# Side-chain edits to a minibinder against a Hyphomicrobium copper-binding protein

The binder, a 76-residue miniprotein, covers a patch of strands and adjoining loops on a copper-binding protein from Hyphomicrobium sp. This surface mixes nonpolar, polar and charged side chains. All structures and effects described here are computed, and none has been checked by experiment.

Target sequence: MPPTHRQLWKRRASAAFVLICASLPATVLAHSAGKGPNGGVEVVTADNKHLELVSKQGQIIVYIADAKHEPISTSGGSGRAIVQKDGKTVTIDLVPTEPNLLNGKSETPLVKGTRVVVSATLAGGIAIQSRFVIP

Starting binder sequence: MSEALRRFKEAVERQGSKVREVFTLEEASEIFKMQRRVAEENGVPIGKPKLSPDPDSDGFIFEAEVSDEVRAYLQQ

Folding the sequences together gives this model.
């Protein structure tokens, strides 16, 4: 005589496995663009340098500081700003002004929405690149 | 003495060892180069001024502590 096996009734496997793949929200946007101490737009590079872009009366100015907002010398440095607006690209050479500025002449105002890429080399061959959008 | 250095000397005379005055970038650069030269000649640390945009003009606010060595240089 074969034994009769009762079928297991439906089990509702709870979705307990939804338990918490709460991936840590990587709200690591701590390096996003913001307002800088000189009234410009500030971004933070991957190596925690603070770069602030200021546009003032025919000048484009980049301030360079460390993670504690202490000035980083631009002496012996150089750079360029690549300005893009309305499908046009203009390159502006940046020269150092001590203690921690790189600046160049901008013949037209940098209007809201203009994209600026700054590429710079500091003394000792330290390379910096950052992207800004004019607010 | 250049106009920038003369203006800086007058600001030091009015304000003492802490100066806050508006200059162009070119003027501020000249003043900082003088301060560096004085520091090097006297074997002391080079000062690091702050240079921020002046909201009321086309110039920049130069803020610095002024050493005794720099004051002595300006009196020549």

The target's strands contribute V54, K56, Q59, I61, Y63, T97, L101 and N103 to the site, and its loops add N38, Q57, S73, S75, E98 and P99. The binder faces them with its second helix, its second and third strands, and the loop joining those strands. Each mutant is built on and compared with the reference, the best design so far, which is initially the starting binder.

## L25→M + S52→T

With L25→M + S52→T, the modelled interface deteriorates. In the binder's second helix, L25 rests against target N103, whereas the longer methionine lies against target I61, T97 and L101. Binder position 52 only grazes the target with either side chain, and binder D58 stops packing against target Q57. The new methionine contacts bring no net benefit in this pair, which is discarded.

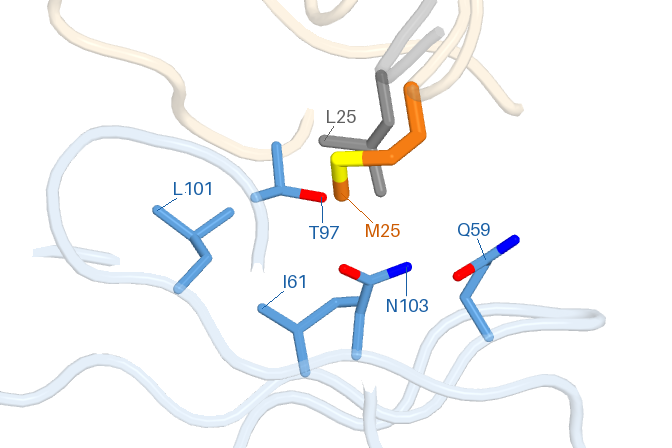
L25→M near target Q59, I61, T97, L101 and N103, with the old side chain gray, the new one orange and target residues blue. Only one of the repeated predictions is pictured each time, with dashes for its possible hydrogen bonds; the discussion ignores those that don't recur across predictions.

## G59→L

The modelled interface deteriorates with G59→L. Binder G59, in the loop between the strands, makes only slight contact with target K56, and the mutant cannot be placed reliably. Glycine allows backbone angles that are unfavorable for leucine, so the loop's shape may depend on it.

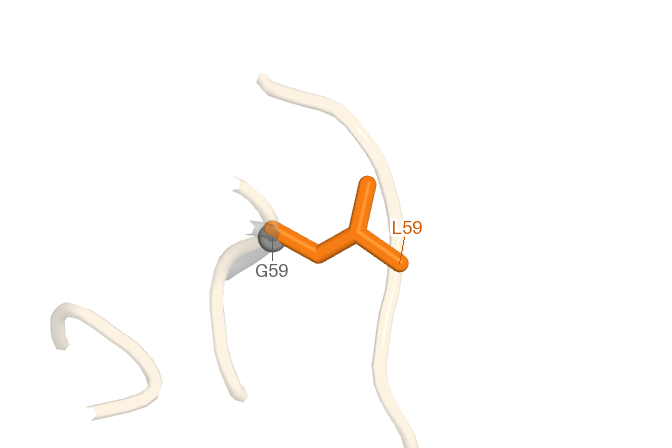
G59→L, with no target residue close enough to be drawn.

## S29→T + L51→Y

S29→T + L51→Y makes the modelled interface deteriorate sharply. Binder S29 only brushes target T97, while L51, in the second strand, forms a backbone hydrogen bond with target Y63. The mutant's placement is uncertain. A bulky ring could crowd that bond, although the threonine may also contribute.

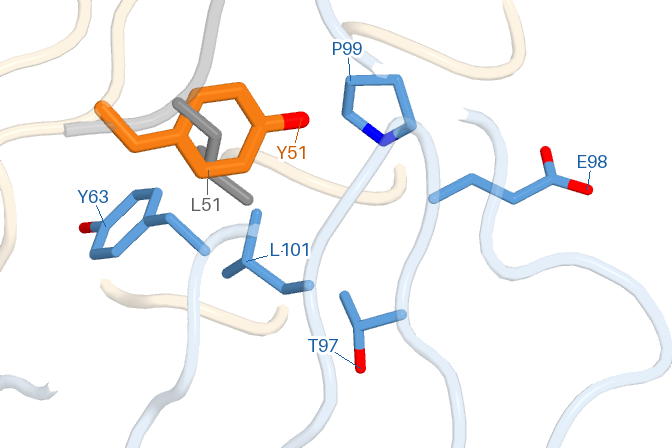
L51→Y beside target Y63, T97, E98, P99 and L101.

## L25→I + D58→H

Under L25→I + D58→H, the modelled interface deteriorates. Binder I25 keeps the contact with target N103 and adds target T97. In the binder's loop, H58 both hydrogen-bonds to and leans against target Q57, as aspartate does. These contacts do not explain the decline.

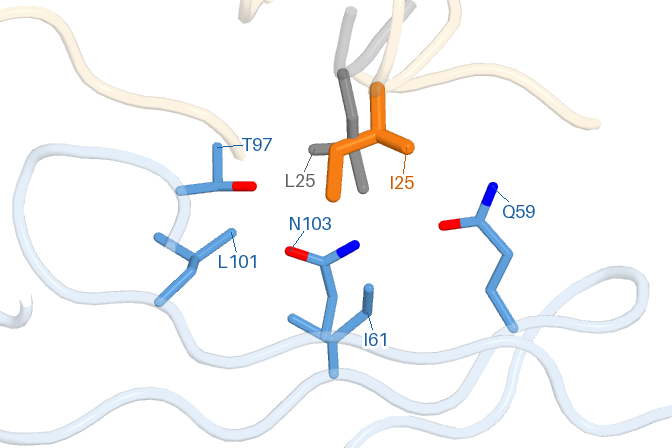
L25→I among target Q59, I61, T97, L101 and N103.

## R36→Y + P53→F

R36→Y + P53→F causes the modelled interface to deteriorate severely. In the reference, R36 of the binder's second helix forms a salt bridge with target E98, and binder P53 sits against target N38 and K56. No dependable arrangement emerges for the mutant. Tyrosine cannot replace the arginine's charge, a plausible cause that this pair does not isolate.

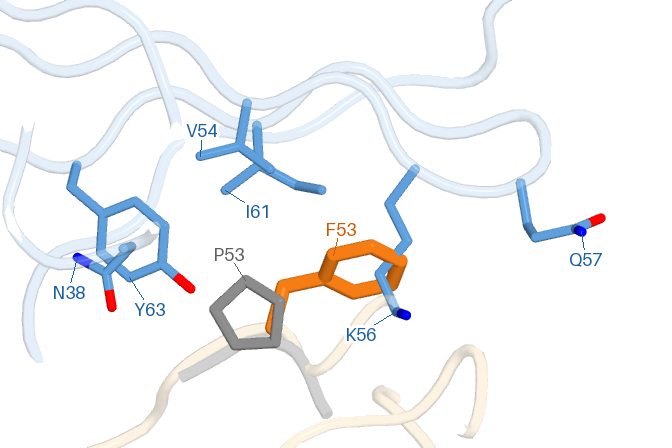
P53→F, with the mutant laid onto the earlier design's pose, near target N38, V54, K56, Q57, I61 and Y63.

## D58→Y + F60→E

With D58→Y + F60→E, the modelled interface deteriorates greatly. Binder D58 hydrogen-bonds to target Q57, and F60, in the third strand, covers target K56 and I61. How the mutant would sit is unresolved. Glutamate puts a charge where a ring met nonpolar atoms, which may be costly, though the tyrosine could share responsibility.

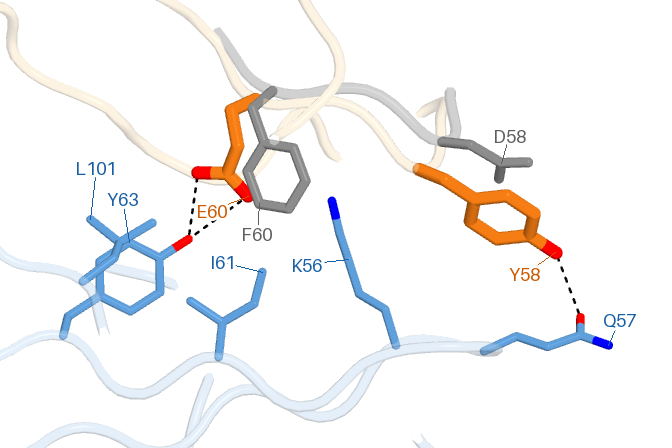
D58→Y + F60→E near target K56, Q57, I61, Y63 and L101.

## P49→R + K50→R

With P49→R + K50→R, the modelled interface improves greatly. In the binder's second strand, P49 only skims target P99, whereas R49 lies along target E98 and P99 and forms a salt bridge with E98. Binder R50 comes just within reach of P99, where lysine has no lasting contact, and binder R36 now also presses against E98.

Arginine suits this acidic loop because its long stem offers packing surface and its tip supplies positive charge. The contacts point to R49, but the edits are not separated. Both are carried forward in the new reference.

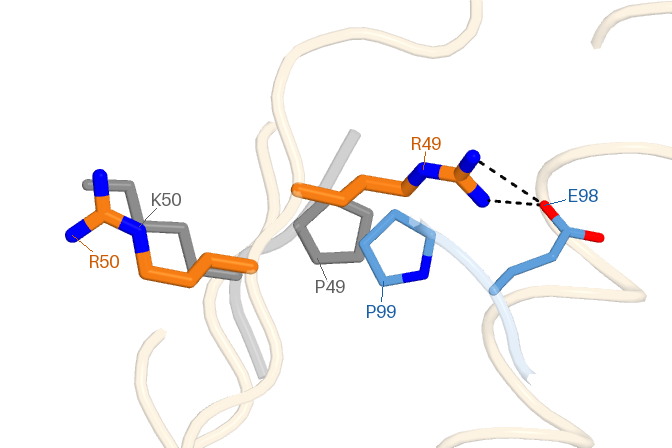
P49→R + K50→R beside target E98 and P99.

## F32→R + K33→H

F32→R + K33→H leads the modelled interface to deteriorate sharply. In the binder's second helix, F32 lies against target E98 and P99, while K33 only grazes E98. The mutant has no trustworthy placement. Aromatic rings pack well against proline, and extra positive charge apparently does not make up for the loss, though the histidine's part is unknown.

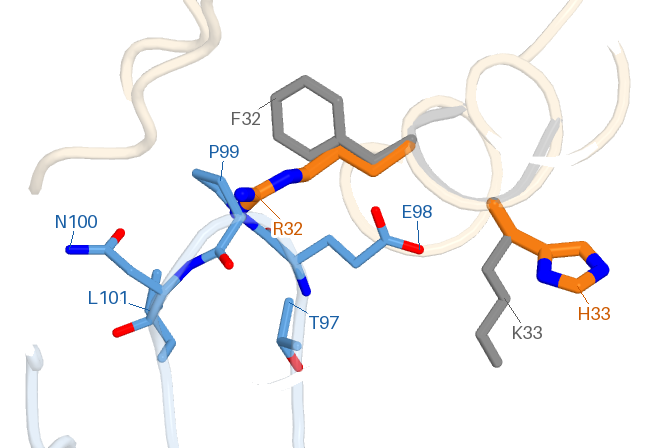
F32→R + K33→H, with the mutant laid onto the earlier design's pose, near target T97, E98, P99, N100 and L101.

## L25→S

The modelled interface deteriorates severely with L25→S. In this reference, binder L25 nestles against target Q59, T97 and N103. Serine hydrogen-bonds to Q59 but gives up that packing, and binder F32 loses target P99. A new backbone hydrogen bond from binder G59 to target K56 does not compensate. The position appears to need nonpolar bulk, even among polar neighbors.

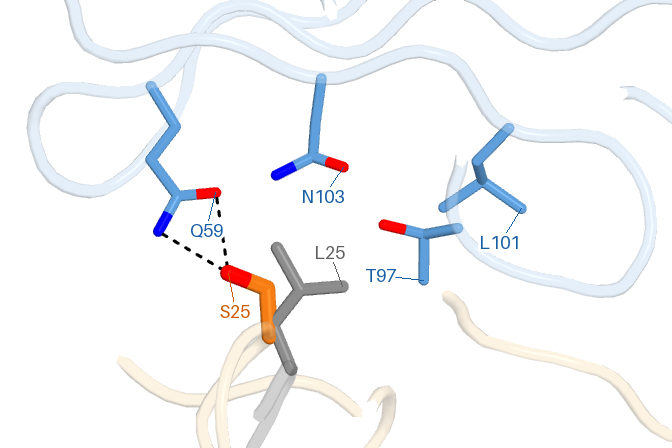
L25→S near target Q59, T97, L101 and N103.

## P53→Y

P53→Y leaves the modelled interface essentially unchanged. The tyrosine keeps proline's contacts with target N38 and K56, adds target V54, and makes backbone hydrogen bonds to target N38 and Y63. Binder R50 also reaches target H69, E70 and P71. However, binder D54 and S57 lose their backbone hydrogen bonds to K56, and binder L25 leaves target Q59. Gains and losses seem to cancel, and the edit is not retained.

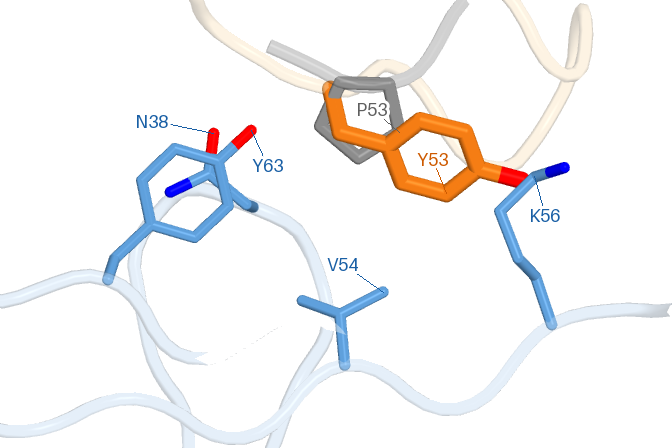
P53→Y beside target N38, V54, K56 and Y63.

## K33→Q

With K33→Q, the modelled interface holds steady. Either side chain at this helical position of the binder only brushes target E98, so its charge seems dispensable. The reference keeps lysine.

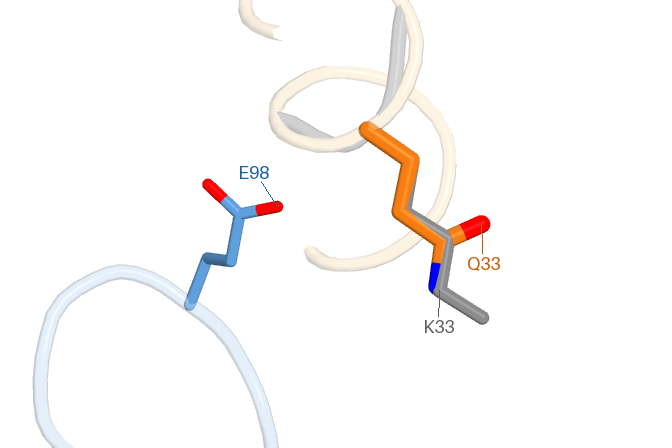
K33→Q near target E98, with the old binder laid onto the new pose.

## L25→I + D58→E

After L25→I + D58→E, the modelled interface is about the same. Binder I25 preserves the packing against target Q59, T97 and N103 and adds a backbone hydrogen bond to target Q57. Binder E58 bonds to the backbone of Q57 but no longer leans on that residue, while binder E26 and F60 gain contact with it. Isoleucine is tolerated in this setting, but neither edit is kept.

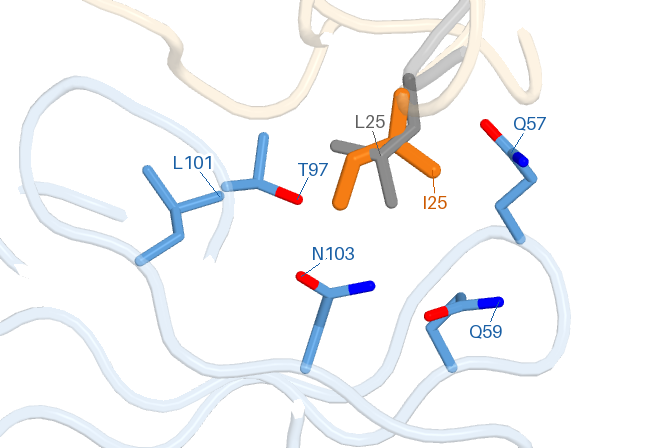
L25→I among target Q57, Q59, T97, L101 and N103.

## F60→T

F60→T makes the modelled interface deteriorate. Binder F60 spans target K56 and I61, whereas the short threonine keeps no regular contact with the target. Binder L51 loses its backbone hydrogen bond to target Y63, and binder P53 parts from K56. New packing by binder L25, L51 and P53 does not offset this, suggesting that the ring helps seat the neighboring strand.

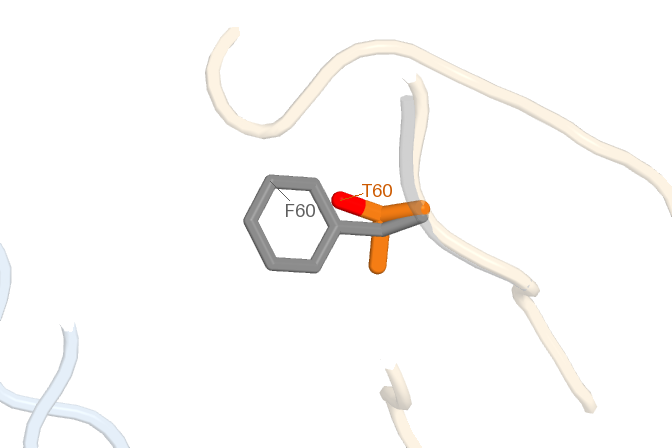
F60→T, with the old binder laid onto the new pose and no target residue close enough to be drawn.

## R49→S + L51→T

With R49→S + L51→T, the modelled interface deteriorates steeply. Binder S49 loses the salt bridge to target E98 and hardly reaches target P99. Binder T51 retains the backbone hydrogen bond to target Y63 but not leucine's contact with target L101. Binder L25 and R36 also lose packing. Both edits shrink contacting side chains, so either could account for the drop.

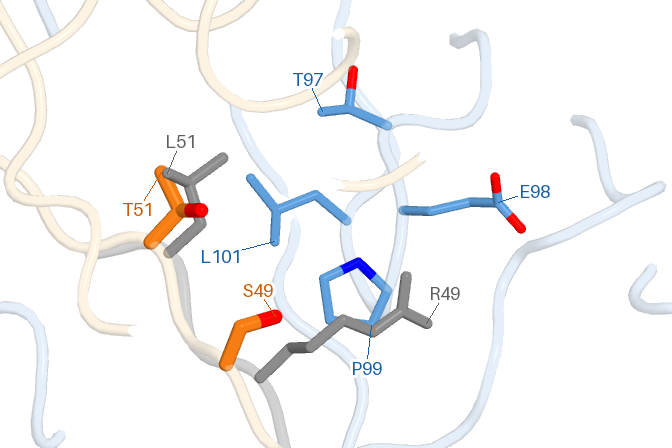
R49→S + L51→T near target T97, E98, P99 and L101.

## L51→V + S57→T

The modelled interface deteriorates under L51→V + S57→T. Binder V51 still bonds to target Y63 and touches target L101, binder T57 keeps the backbone hydrogen bond to target K56, and binder L25 gains target I61. The contacts offer no clear reason for the result.

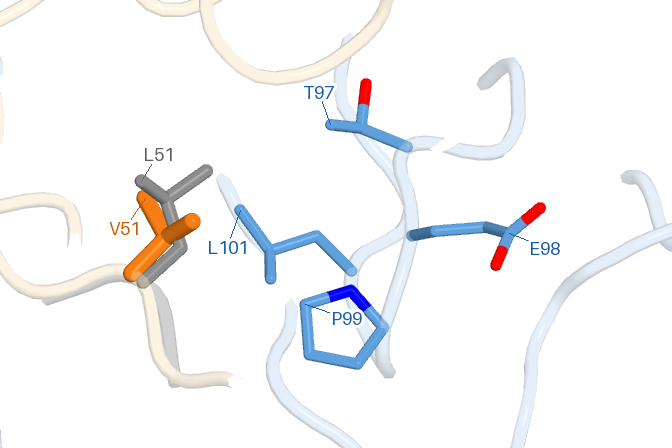
L51→V beside target T97, E98, P99 and L101.

## F62→L

With F62→L, the modelled interface improves. Neither side chain at this position in the binder's third strand is in sustained contact with the target. The effect is presumably indirect, perhaps through packing within the binder. The edit is carried forward in the new reference.

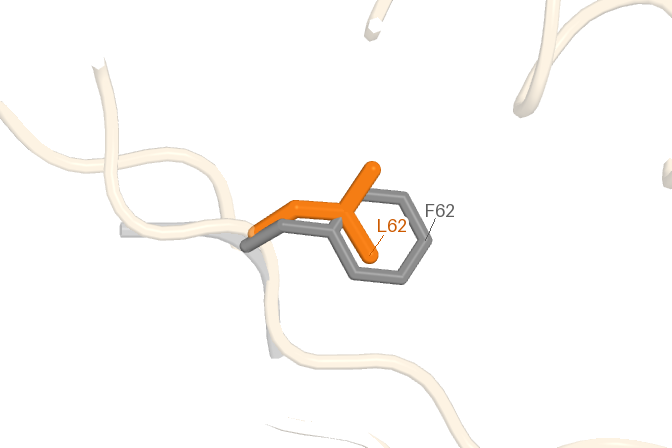
F62→L, with no target residue close enough to be drawn.

## D54→E + D58→A

D54→E + D58→A leaves the modelled interface much as it is. Binder E54 keeps the backbone hydrogen bond to target K56, and position 58 only skims target K56 and Q57, whether aspartate or alanine. Binder G59 gains a backbone bond to K56, while binder L25 loses target Q59. The loop seems to rely mainly on its backbone here, and the reference stands.

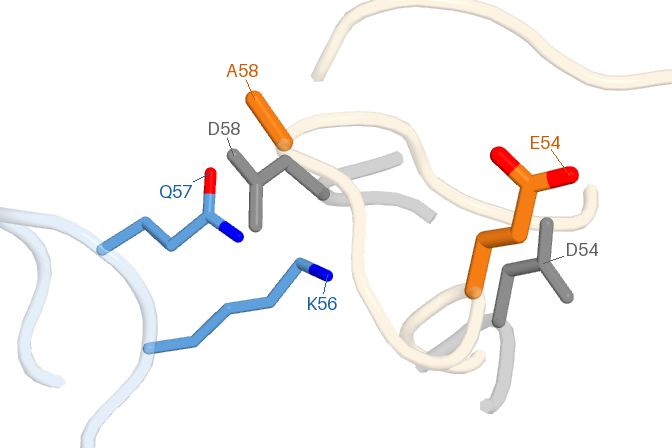
D54→E + D58→A near target K56 and Q57.

## The final design and what the target favors

The best design carries P49→R + K50→R + F62→L. Its modelled interface improves greatly on that of the starting binder and is predicted with confidence.

Final binder sequence: MSEALRRFKEAVERQGSKVREVFTLEEASEIFKMQRRVAEENGVPIGKRRLSPDPDSDGFILEAEVSDEVRAYLQQ

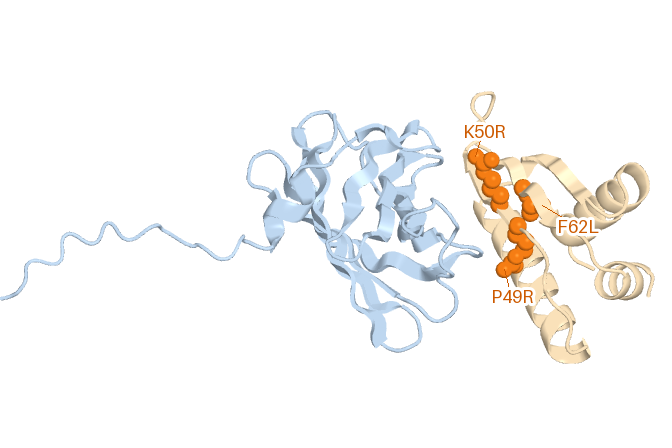
The final complex, with the target pale blue, the binder pale orange and side chains that differ from the start as orange spheres.

Around target E98 and P99, the predictions favor long, positively charged side chains at binder positions 36 and 49, together with an aromatic ring at 32. This evidence comes from paired edits, so individual contributions are inferred.

Single edits support a medium-sized nonpolar side chain at binder position 25, facing target Q59 and N103, and a large one such as phenylalanine at 60, against target K56 and I61. Leucine is preferred to phenylalanine at 62, which has no steady contact of its own. It is also the best-supported choice at binder position 51, which touches target L101 and hydrogen-bonds through its backbone to target Y63.

Binder P53 meets target N38 and K56, and the backbone of binder D54 and S57 holds K56, with glycine favored at binder position 59. Binder positions 33, 53, 54 and 58 tolerate some substitutions without gain. The predictions argue against small polar residues at the packing positions, a bulky replacement for the loop glycine, and combinations that remove either arginine paired with target E98.